The target is 7,8-dihydroneopterin aldolase from a Chloroflexota bacterium, possibly a single domain of it.

Target sequence: MNHSSDRIILNEMNFFAYHGVYPDEKKNGQNFIVDLELYTDLSTAGKSDNLKHTIDYSNVYEIIKQIMETSSKNLLESLCEEISKTLLESFKISSVRIKIKKPDIKLSGDEIGYAAIEIFRTKI

Starting nanobody, numbered sequentially along the chain: DVQLVESGGGLVQPGGSLRLSCAASESIEDMILVAWYRQGPGEQRELVAVIFSGGRINYADSVKGRFTISRDNAKNMVYLLMSNLRPEDTAVYYCNRNSSGPWGQGTQVTVSS

In silico complex, binder last:
């Protein structure tokens, strides 16, 4: 309870994938950058120095990679929902924050820095 | 440390069905995911289906609605039921618990009239 802000962070995970509503996105693909925070109490692992008392972020990364690279979603919102639900079901975590950005997006033919969706989900 | 061995491939007619098996040497309940991949002649290996430890399942768009991944924790088995097979499903199929290997020998599926 007193460690409710403890989290594991995986930032700047880059994936090339074919998500998007537009035909060019589905055909050509683009880069997506994923940032992730997994909220869980880290105090036990910090005291014990034992990997079994925390979440192996190699497994977290593999889940994200499989979802990002196996499906073609129309919306970043759908990706965020699928990833968050899968992580909450697979690990003992209280909540997850996930952000997915399109760093190479163009709007009306103009380049912008990025467009992104960020969500926060708590285990029910 | 954990071995995953594929089986169940064969020659099948278009529209036919096959069930592939992935036998694990250790408990699959402890695996965060198990996935089926395939590699066609001259092609890169691609993900076909994945089942996560929490029970969620994901399919490649090319097989959605035709293939079903499942697991039997008591038998340490993961299955891929392939229905309505097409010539483009011809490939060596691999199961693995991650995307990087090592890879087994796989099991050949050939869809041909």
């Amino acid at each position: 309870m007193n460690h409710s802000s403890d989290r594991i962070i995986l930032n700047e995970m880059n994936f090339f994938a074919y998500h998007g509503v537009y035909p060019d996105e589905k055909k050509n693909g683009q880069n997506f950058i994923v940032d992730l925070e997994l909220y869980t109490d880290l105090s036990t692992a910090g005291k014990s120095d034992n990997l079994k008392h925390t979440i192996d972020y190699s497994n977290v990364y593999e889940i994200i990679k499989q979802i990002m690279e196996t499906s073609s979603k129309n919306l970043l919102e759908s990706l965020c929902e699928e990833i968050s639900k899968t992580l909450l079901e697979s690990f003992k975590i209280s909540s997850v924050r996930i952000k997915i950005k399109k760093p190479d997006i163009k709007l009306s033919g103009d380049e912008i820095g990025y467009a992104a969706i960020e969500i926060f989900r708590t285990k029910i | 440390d954990v071995q995953l061995v594929e089986s169940g491939g064969g020659l099948v007619q278009p529209g036919g069905s096959l069930r592939l098996s992935c036998a694990a040497s250790e408990s699959i309940e402890d695996m965060i995911l198990v996935a089926w991949y395939r590699q066609g002649p001259g092609e890169q290996r691609e993900l076909v289906a994945v089942i996560f430890s929490g029970g969620r399942i994901n399919y490649a768009d090319s097989v959605k609605g035709r293939f079903t991944i499942s697991r039997d924790n008591a038998k340490n088995m993961v299955y891929l039921l392939m229905s309505n097979l097409r010539p483009e499903d011809t490939a060596v199929y691999y199961c693995n618990r991650n995307s990087s290997g090592p890879w087994g020998q796989g099991t050949q599926v050939t869809v041909s009239s």

The structures here are computed, and every effect on binding comes from a calculation rather than an experiment.

Round 1 changes the binder's tyrosine 59 to methionine, at a CDR2 position that only grazes the target's Thr70. The variant scores level with the starting design, which remains the incumbent. Met59 grazes the same threonine, while the binder's Ser99 loses its packing against the target's Lys65. The aromatic ring seems to contribute little here.

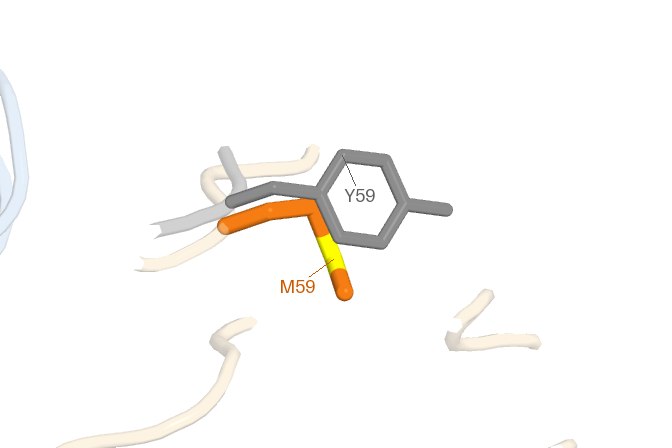
Tyrosine 59 to methionine, with the old side chain gray and the new one orange; target residues, blue in the close-ups, are too distant to be drawn here. Dashes in these pictures mark polar contacts in a single prediction; the text goes by what most predictions agree on, which may be fewer bonds.

Round 2 takes the binder's arginine 56 to tyrosine. This CDR2 arginine lies against the target's Lys85, Thr86 and Glu89, forming a salt bridge with the glutamate despite the like charge of the lysine nearby. The variant comes out far behind in the prediction and has no reliable pose. Losing a long, flexible, positively charged side chain beside Glu89 is a plausible cause.

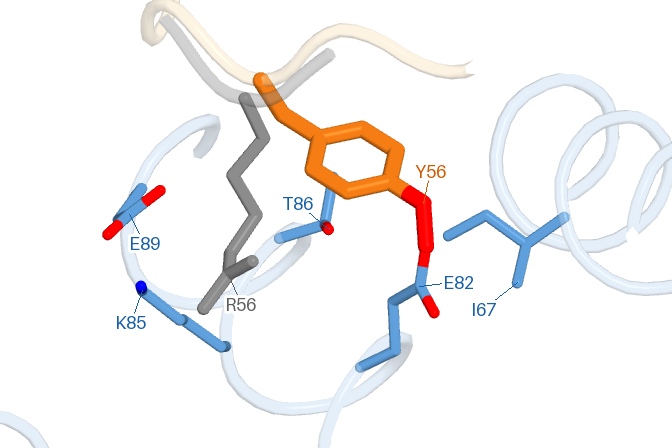
Arginine 56 to tyrosine, with the target's Glu82, Lys85, Thr86 and Glu89.

In round 3 the same salt-bridging position goes from arginine 56 to tryptophan. This is expected to hurt binding badly, and again the binder cannot be placed with confidence. Aromatic bulk appears to be a poor substitute for arginine on this charged stretch of target helix.

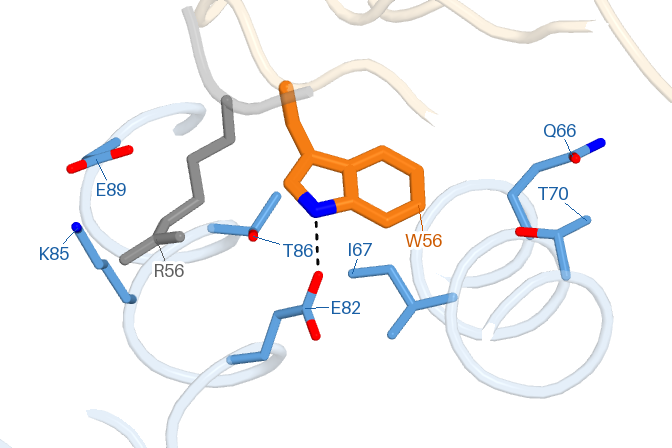
Arginine 56 to tryptophan, with target residues including Glu82, Lys85, Thr86 and Glu89.

Round 4 tries arginine 56 to lysine, facing the target's Lys85, Thr86 and Glu89. It scores below the incumbent, though less severely than the aromatics, and its pose is uncertain. Positive charge alone is evidently not enough. Arginine's flat guanidinium group, with its greater reach and richer hydrogen bonding, may matter too.

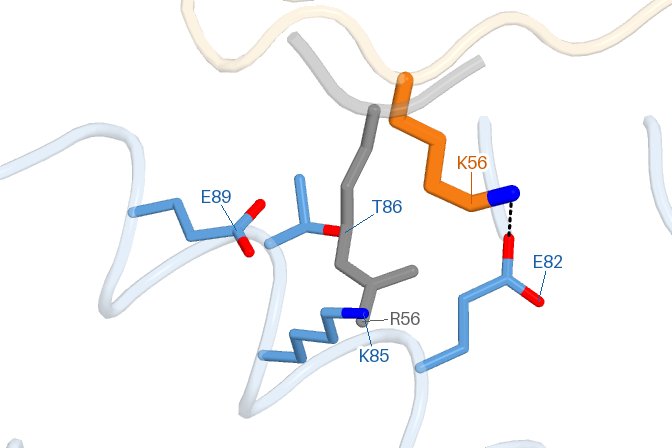
Arginine 56 to lysine, with the target's Glu82, Lys85, Thr86 and Glu89.

Round 5 moves to CDR3 with asparagine 98 to threonine, where the asparagine rests against the target's Glu62. Predicted binding is essentially unchanged. Thr98 makes only glancing contact with the glutamate, suggesting that close packing here is worth little.

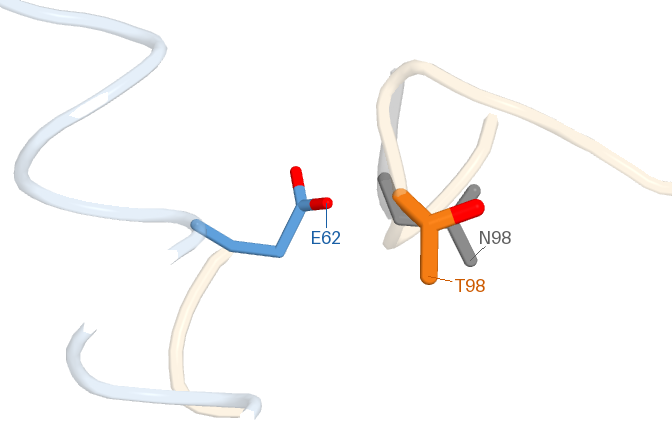
Asparagine 98 to threonine, beside the target's Glu62.

Round 6 substitutes phenylalanine 52 to leucine in CDR2. The phenylalanine ring sits on a largely nonpolar patch formed by the target's Ile63, Gln66, Ile67 and Thr86. The variant comes out behind in the prediction, with no dependable pose. Leucine is hydrophobic too, but it is smaller and lacks a flat ring, so it probably covers the patch less well.

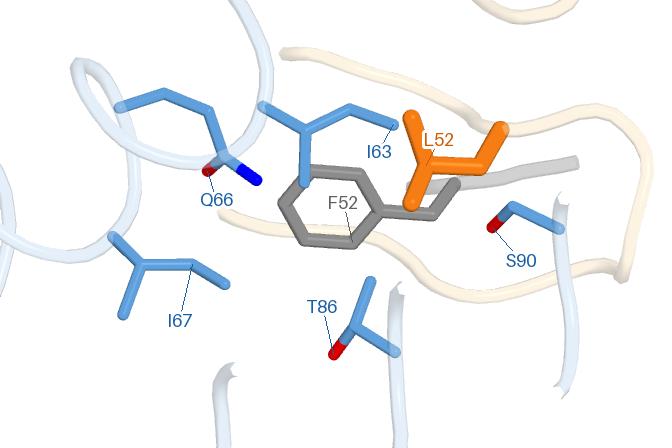
Phenylalanine 52 to leucine, with the target's Ile63, Gln66, Ile67, Thr86 and Ser90.

Round 7 returns to the binder residue resting on the target's Glu62, changing asparagine 98 to tyrosine. The prediction does not separate it from the incumbent. Tyr98 only brushes the target's Asn59 and Glu62, so the larger side chain seems to be accommodated without finding a useful surface.

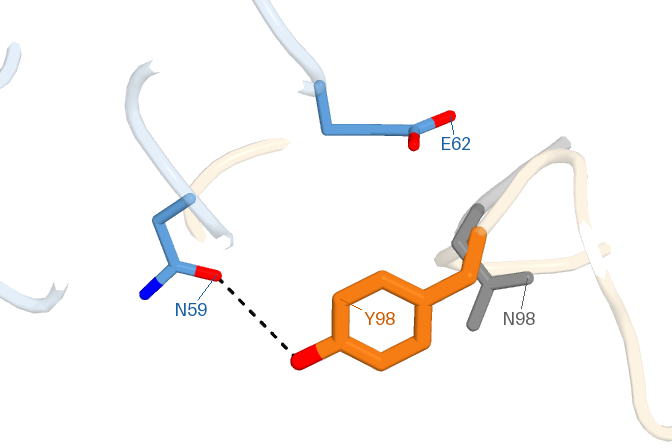
Asparagine 98 to tyrosine, near the target's Asn59 and Glu62.

Round 8 changes glycine 54 to glutamate, at a point where CDR2 lightly touches the target's Glu89 and Ser90. The substitution is expected to hurt, and no trustworthy pose emerges. There may be little room for a side chain here, or the loop may need glycine's backbone freedom. A negative charge next to the target's Glu89 could add to the cost.

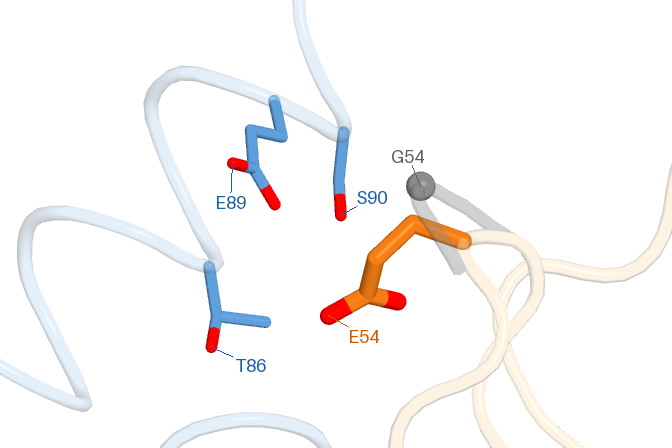
Glycine 54 to glutamate, with the target's Thr86, Glu89 and Ser90.

Round 9 tests isoleucine 32 to leucine in CDR1, where the isoleucine packs against the target's Asn59, Ile63 and Phe91. The two designs score about the same. Leu32 keeps the target's Asn59 and Phe91 but loses Ile63. A hydrophobic side chain of this size seems to serve however it is branched.

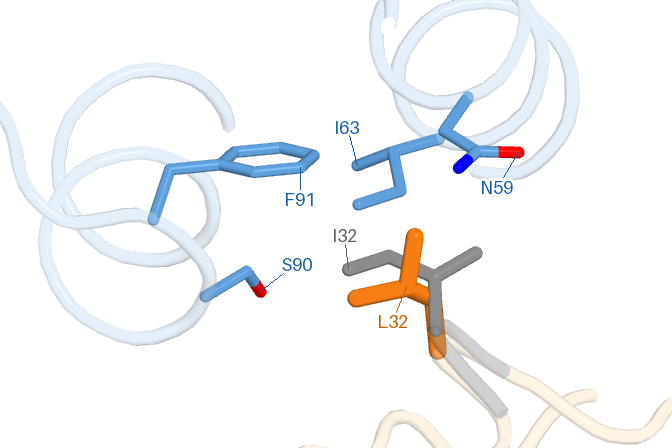
Isoleucine 32 to leucine, with the target's Asn59, Ile63, Ser90 and Phe91.

Round 10 takes phenylalanine 52 to tryptophan, over the target's Ile63, Gln66, Ile67 and Thr86. The variant scores far below the incumbent, and its placement is unresolved. Since leucine also fell short, the site appears selective for size and shape, and the fused rings of tryptophan are probably too bulky for it.

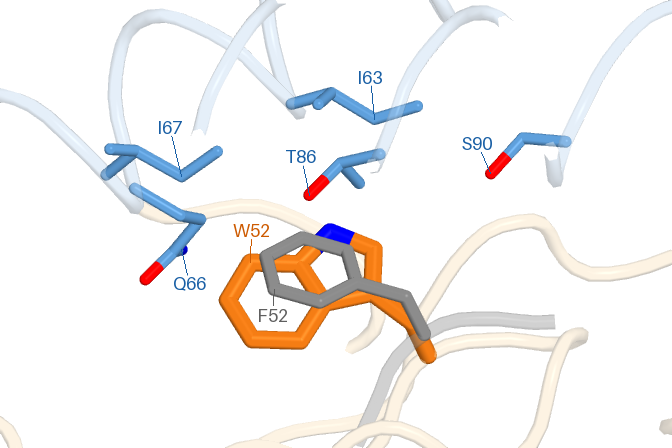
Phenylalanine 52 to tryptophan, with the target's Ile63, Gln66, Ile67, Thr86 and Ser90.

Round 11 changes asparagine 58 to leucine, at a CDR2 position that hydrogen-bonds to the target's Glu82. It comes out ahead in the prediction and becomes the incumbent. Leu58 gives up the hydrogen bond and packs against the target's Ile67 and Thr70. Burying nonpolar surface likely repays more than a polar contact that water can readily replace.

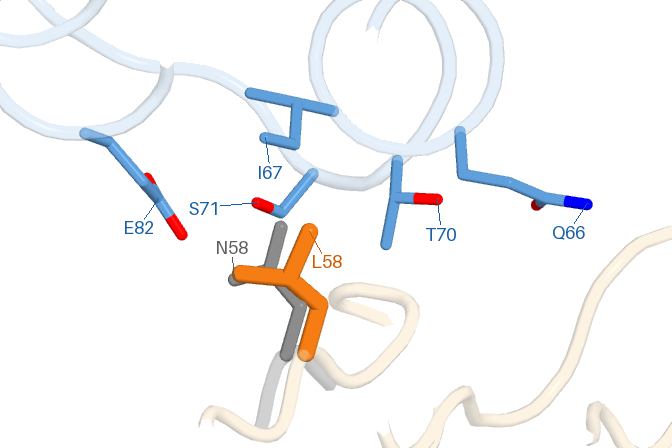
Asparagine 58 to leucine, with the target's Gln66, Ile67, Thr70, Ser71 and Glu82.

Round 12 starts from that design and changes leucine 58 to serine, at the contact with the target's Ile67 and Thr70. This is expected to hurt, so Leu58 stays. Ser58 merely skims the target's Thr70, Ser71 and Glu82. Both polar residues trail leucine, which supports the idea that this position benefits from nonpolar packing.

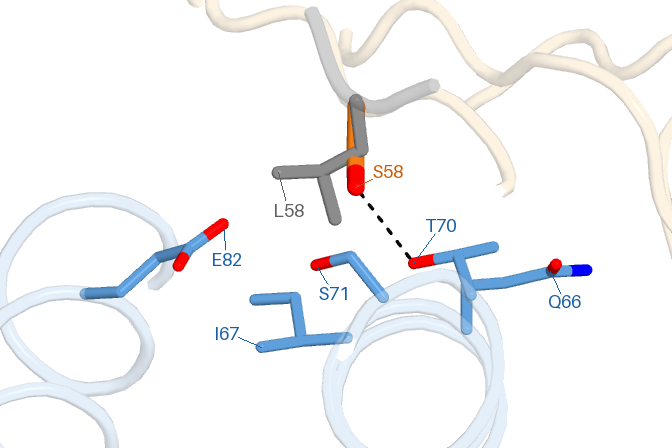
Leucine 58 to serine, with the target's Gln66, Ile67, Thr70, Ser71 and Glu82.

Round 13 repeats phenylalanine 52 to leucine, now with Leu58 in place and the ring lying on the target's Ile63, Gln66 and Thr86. The variant scores below the incumbent. Of those partners, Leu52 retains only Ile63. The binder's Val50 picks up the target's Gln66, but its Arg56 comes off the target's Lys85 and its Leu58 off the target's Thr70. The smaller residue seems to underfill the site and loosen neighboring contacts.

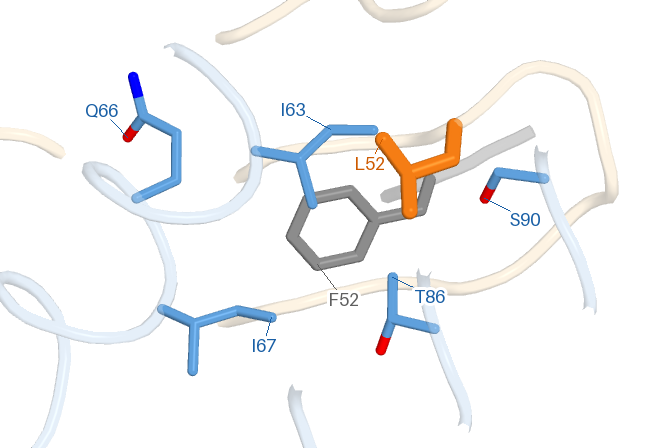
Phenylalanine 52 to leucine in the Leu58 design, with the target's Ile63, Gln66, Ile67, Thr86 and Ser90.

Round 14 tries phenylalanine 52 to tyrosine, on the same patch of the target's Ile63, Gln66 and Thr86. It comes out far ahead in the prediction and takes over as the incumbent, carrying Leu58 with it. Tyr52 still packs against Ile63 and Thr86 and now hydrogen-bonds to Gln66. Tyrosine probably succeeds by keeping the ring size that fits while adding a hydroxyl for a polar partner.

Other contacts shift as well. The binder's Tyr37 gains a hydrogen bond to the target's Glu62, its Val50 packs against the target's Gln66, and its Ser53 bonds to the backbone of the target's Ser90. The binder's Asp61 loses a bond to the backbone of the target's Ser72. The gain may therefore reflect a better seating of the whole interface.

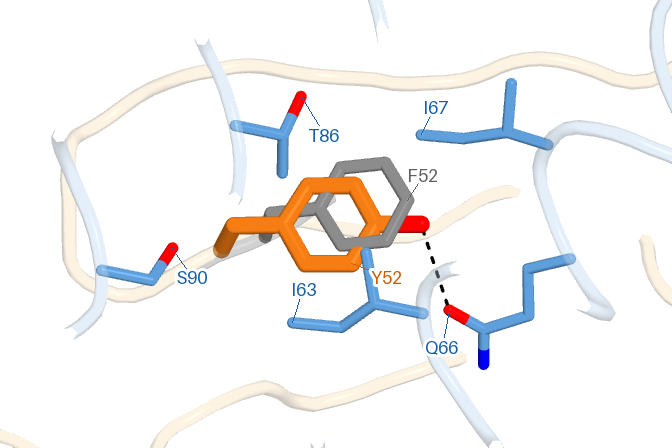
Phenylalanine 52 to tyrosine, with the target's Ile63, Gln66, Ile67, Thr86 and Ser90.

Round 15 changes glycine 54 to serine, where the glycine just reaches the target's Glu89 and Ser90. The prediction puts it behind the incumbent. Ser54 presses against Glu89, and the binder's Arg56 regains a salt bridge to that glutamate which the incumbent lacks, but the binder's Ser53 loses its bond to the target's Ser90 backbone. That even a small neutral side chain is costly points to tight space or loop geometry, beyond any effect of charge.

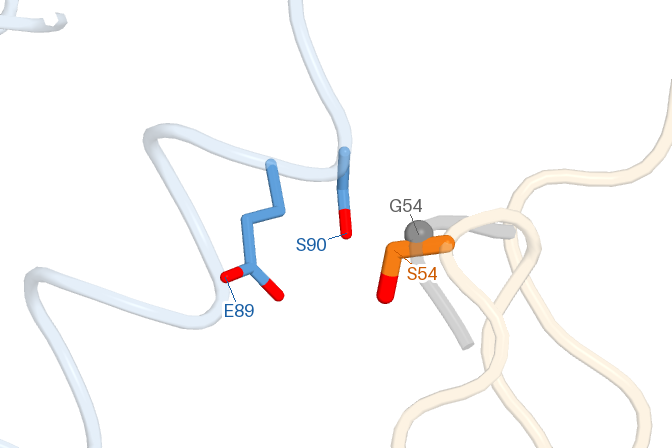
Glycine 54 to serine, with the target's Glu89 and Ser90.

Round 16 substitutes isoleucine 57 to lysine, at a CDR2 position with no consistent target contact. It is expected neither to help nor to hurt. Lys57 also stays clear of the target, which is presumably why the added charge goes unnoticed.

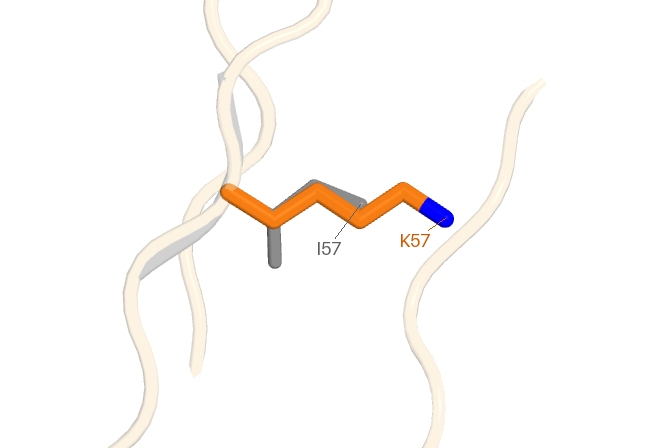
Isoleucine 57 to lysine, with no target residue near enough to draw.

Round 17 takes isoleucine 28 to valine in CDR1, where the isoleucine has no lasting contact with the target. The variant scores on a par with the incumbent. Val28 is equally uninvolved, and so small a trim probably leaves the loop as it was.

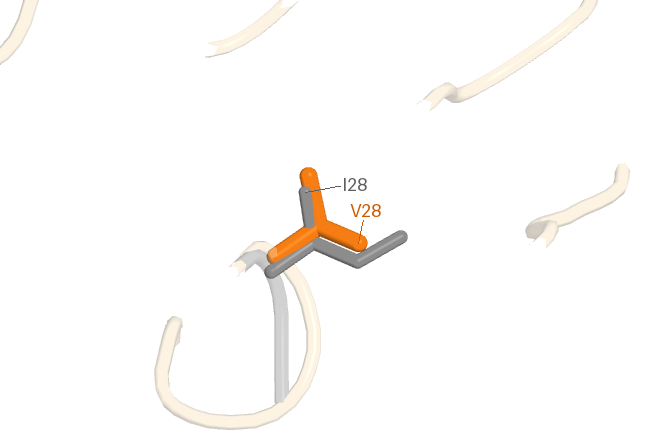
Isoleucine 28 to valine, with no target residue within drawing range.

Round 18 revisits isoleucine 32 to leucine, with the isoleucine now packing against the target's Asn59 and Phe91. The prediction is a tie, and Ile32 stays. Leu32 adds the target's Ile63 and Ser90, and the binder's Asp61 gains packing on the target's Ser71 and hydrogen bonds to its Ser72. Meanwhile the binder's Leu33 and Asn98 come off the target's Glu62, and its Ser53 loses the bond to the target's Ser90. The gains and losses may simply cancel.

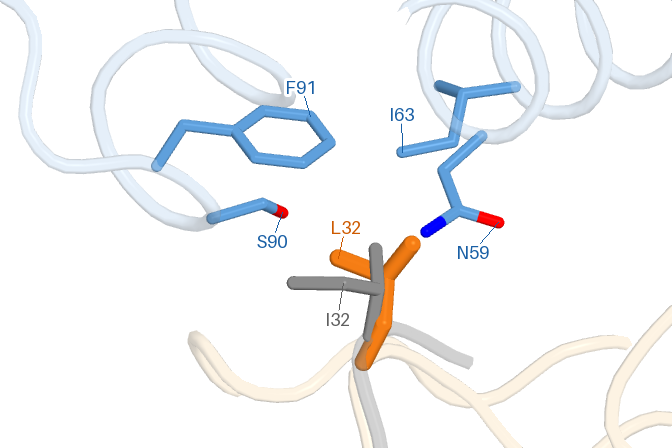
Isoleucine 32 to leucine in the Tyr52 and Leu58 design, with the target's Asn59, Ile63, Ser90 and Phe91.

Round 19 changes asparagine 98 to serine, where the asparagine still leans on the target's Glu62. Predicted binding holds steady, and the incumbent is kept. Ser98 makes only faint contact with the glutamate. Together with threonine and tyrosine, this suggests that the side chain here matters little.

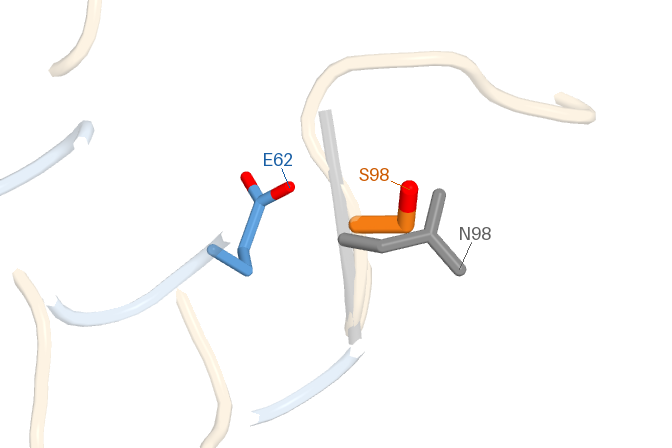
Asparagine 98 to serine, beside the target's Glu62.

The best design overall carries asparagine 58 to leucine and phenylalanine 52 to tyrosine. It scores far above the starting nanobody, and its interface is predicted with moderate confidence.

Final sequence: DVQLVESGGGLVQPGGSLRLSCAASESIEDMILVAWYRQGPGEQRELVAVIYSGGRILYADSVKGRFTISRDNAKNMVYLLMSNLRPEDTAVYYCNRNSSGPWGQGTQVTVSS

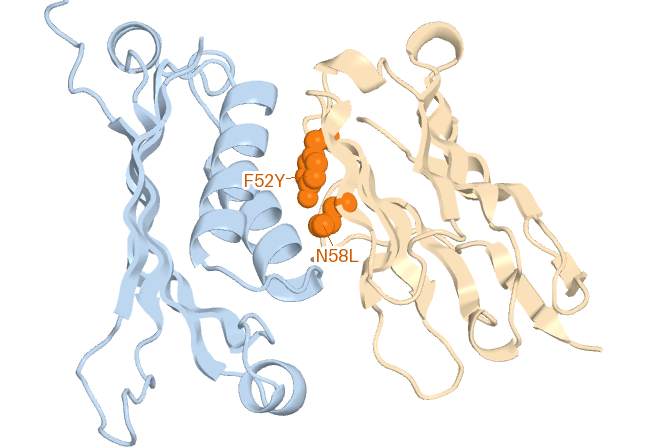
The final complex, with the target pale blue, the binder pale orange and the side chains that differ from the start shown as orange spheres.

For this target, the predictions favor a binder whose CDR2 fits closely against the helical surface around the target's Ile63, Gln66, Ile67, Thr70 and Thr86. Binder position 52 does best with a single aromatic ring that can also hydrogen-bond, as tyrosine does with the target's Gln66. Position 58 does best with a nonpolar side chain, leucine, lying on the target's Gln66, Ile67 and Thr70. Arginine is preferred at 56, where in the final model it packs along the target's Lys85, Thr86 and Glu89 and hydrogen-bonds to Thr86. Glycine is preferred at 54.

Around this core, either isoleucine or leucine at binder position 32 covers the target's Asn59 and Phe91. The binder's Leu33, Tyr37 and Ser99 engage the target's Glu62, its Leu47 and Val50 lie on the target's Gln66, and its Ser53 bonds to the target's Ser90, though none of these binder residues was varied. Binder positions 28, 57, 59 and 98 are indifferent to the substitutions tried. The predictions argue against leucine or tryptophan at 52, small polar residues at 58, glutamate or serine at 54, and lysine or, above all, an aromatic residue at 56.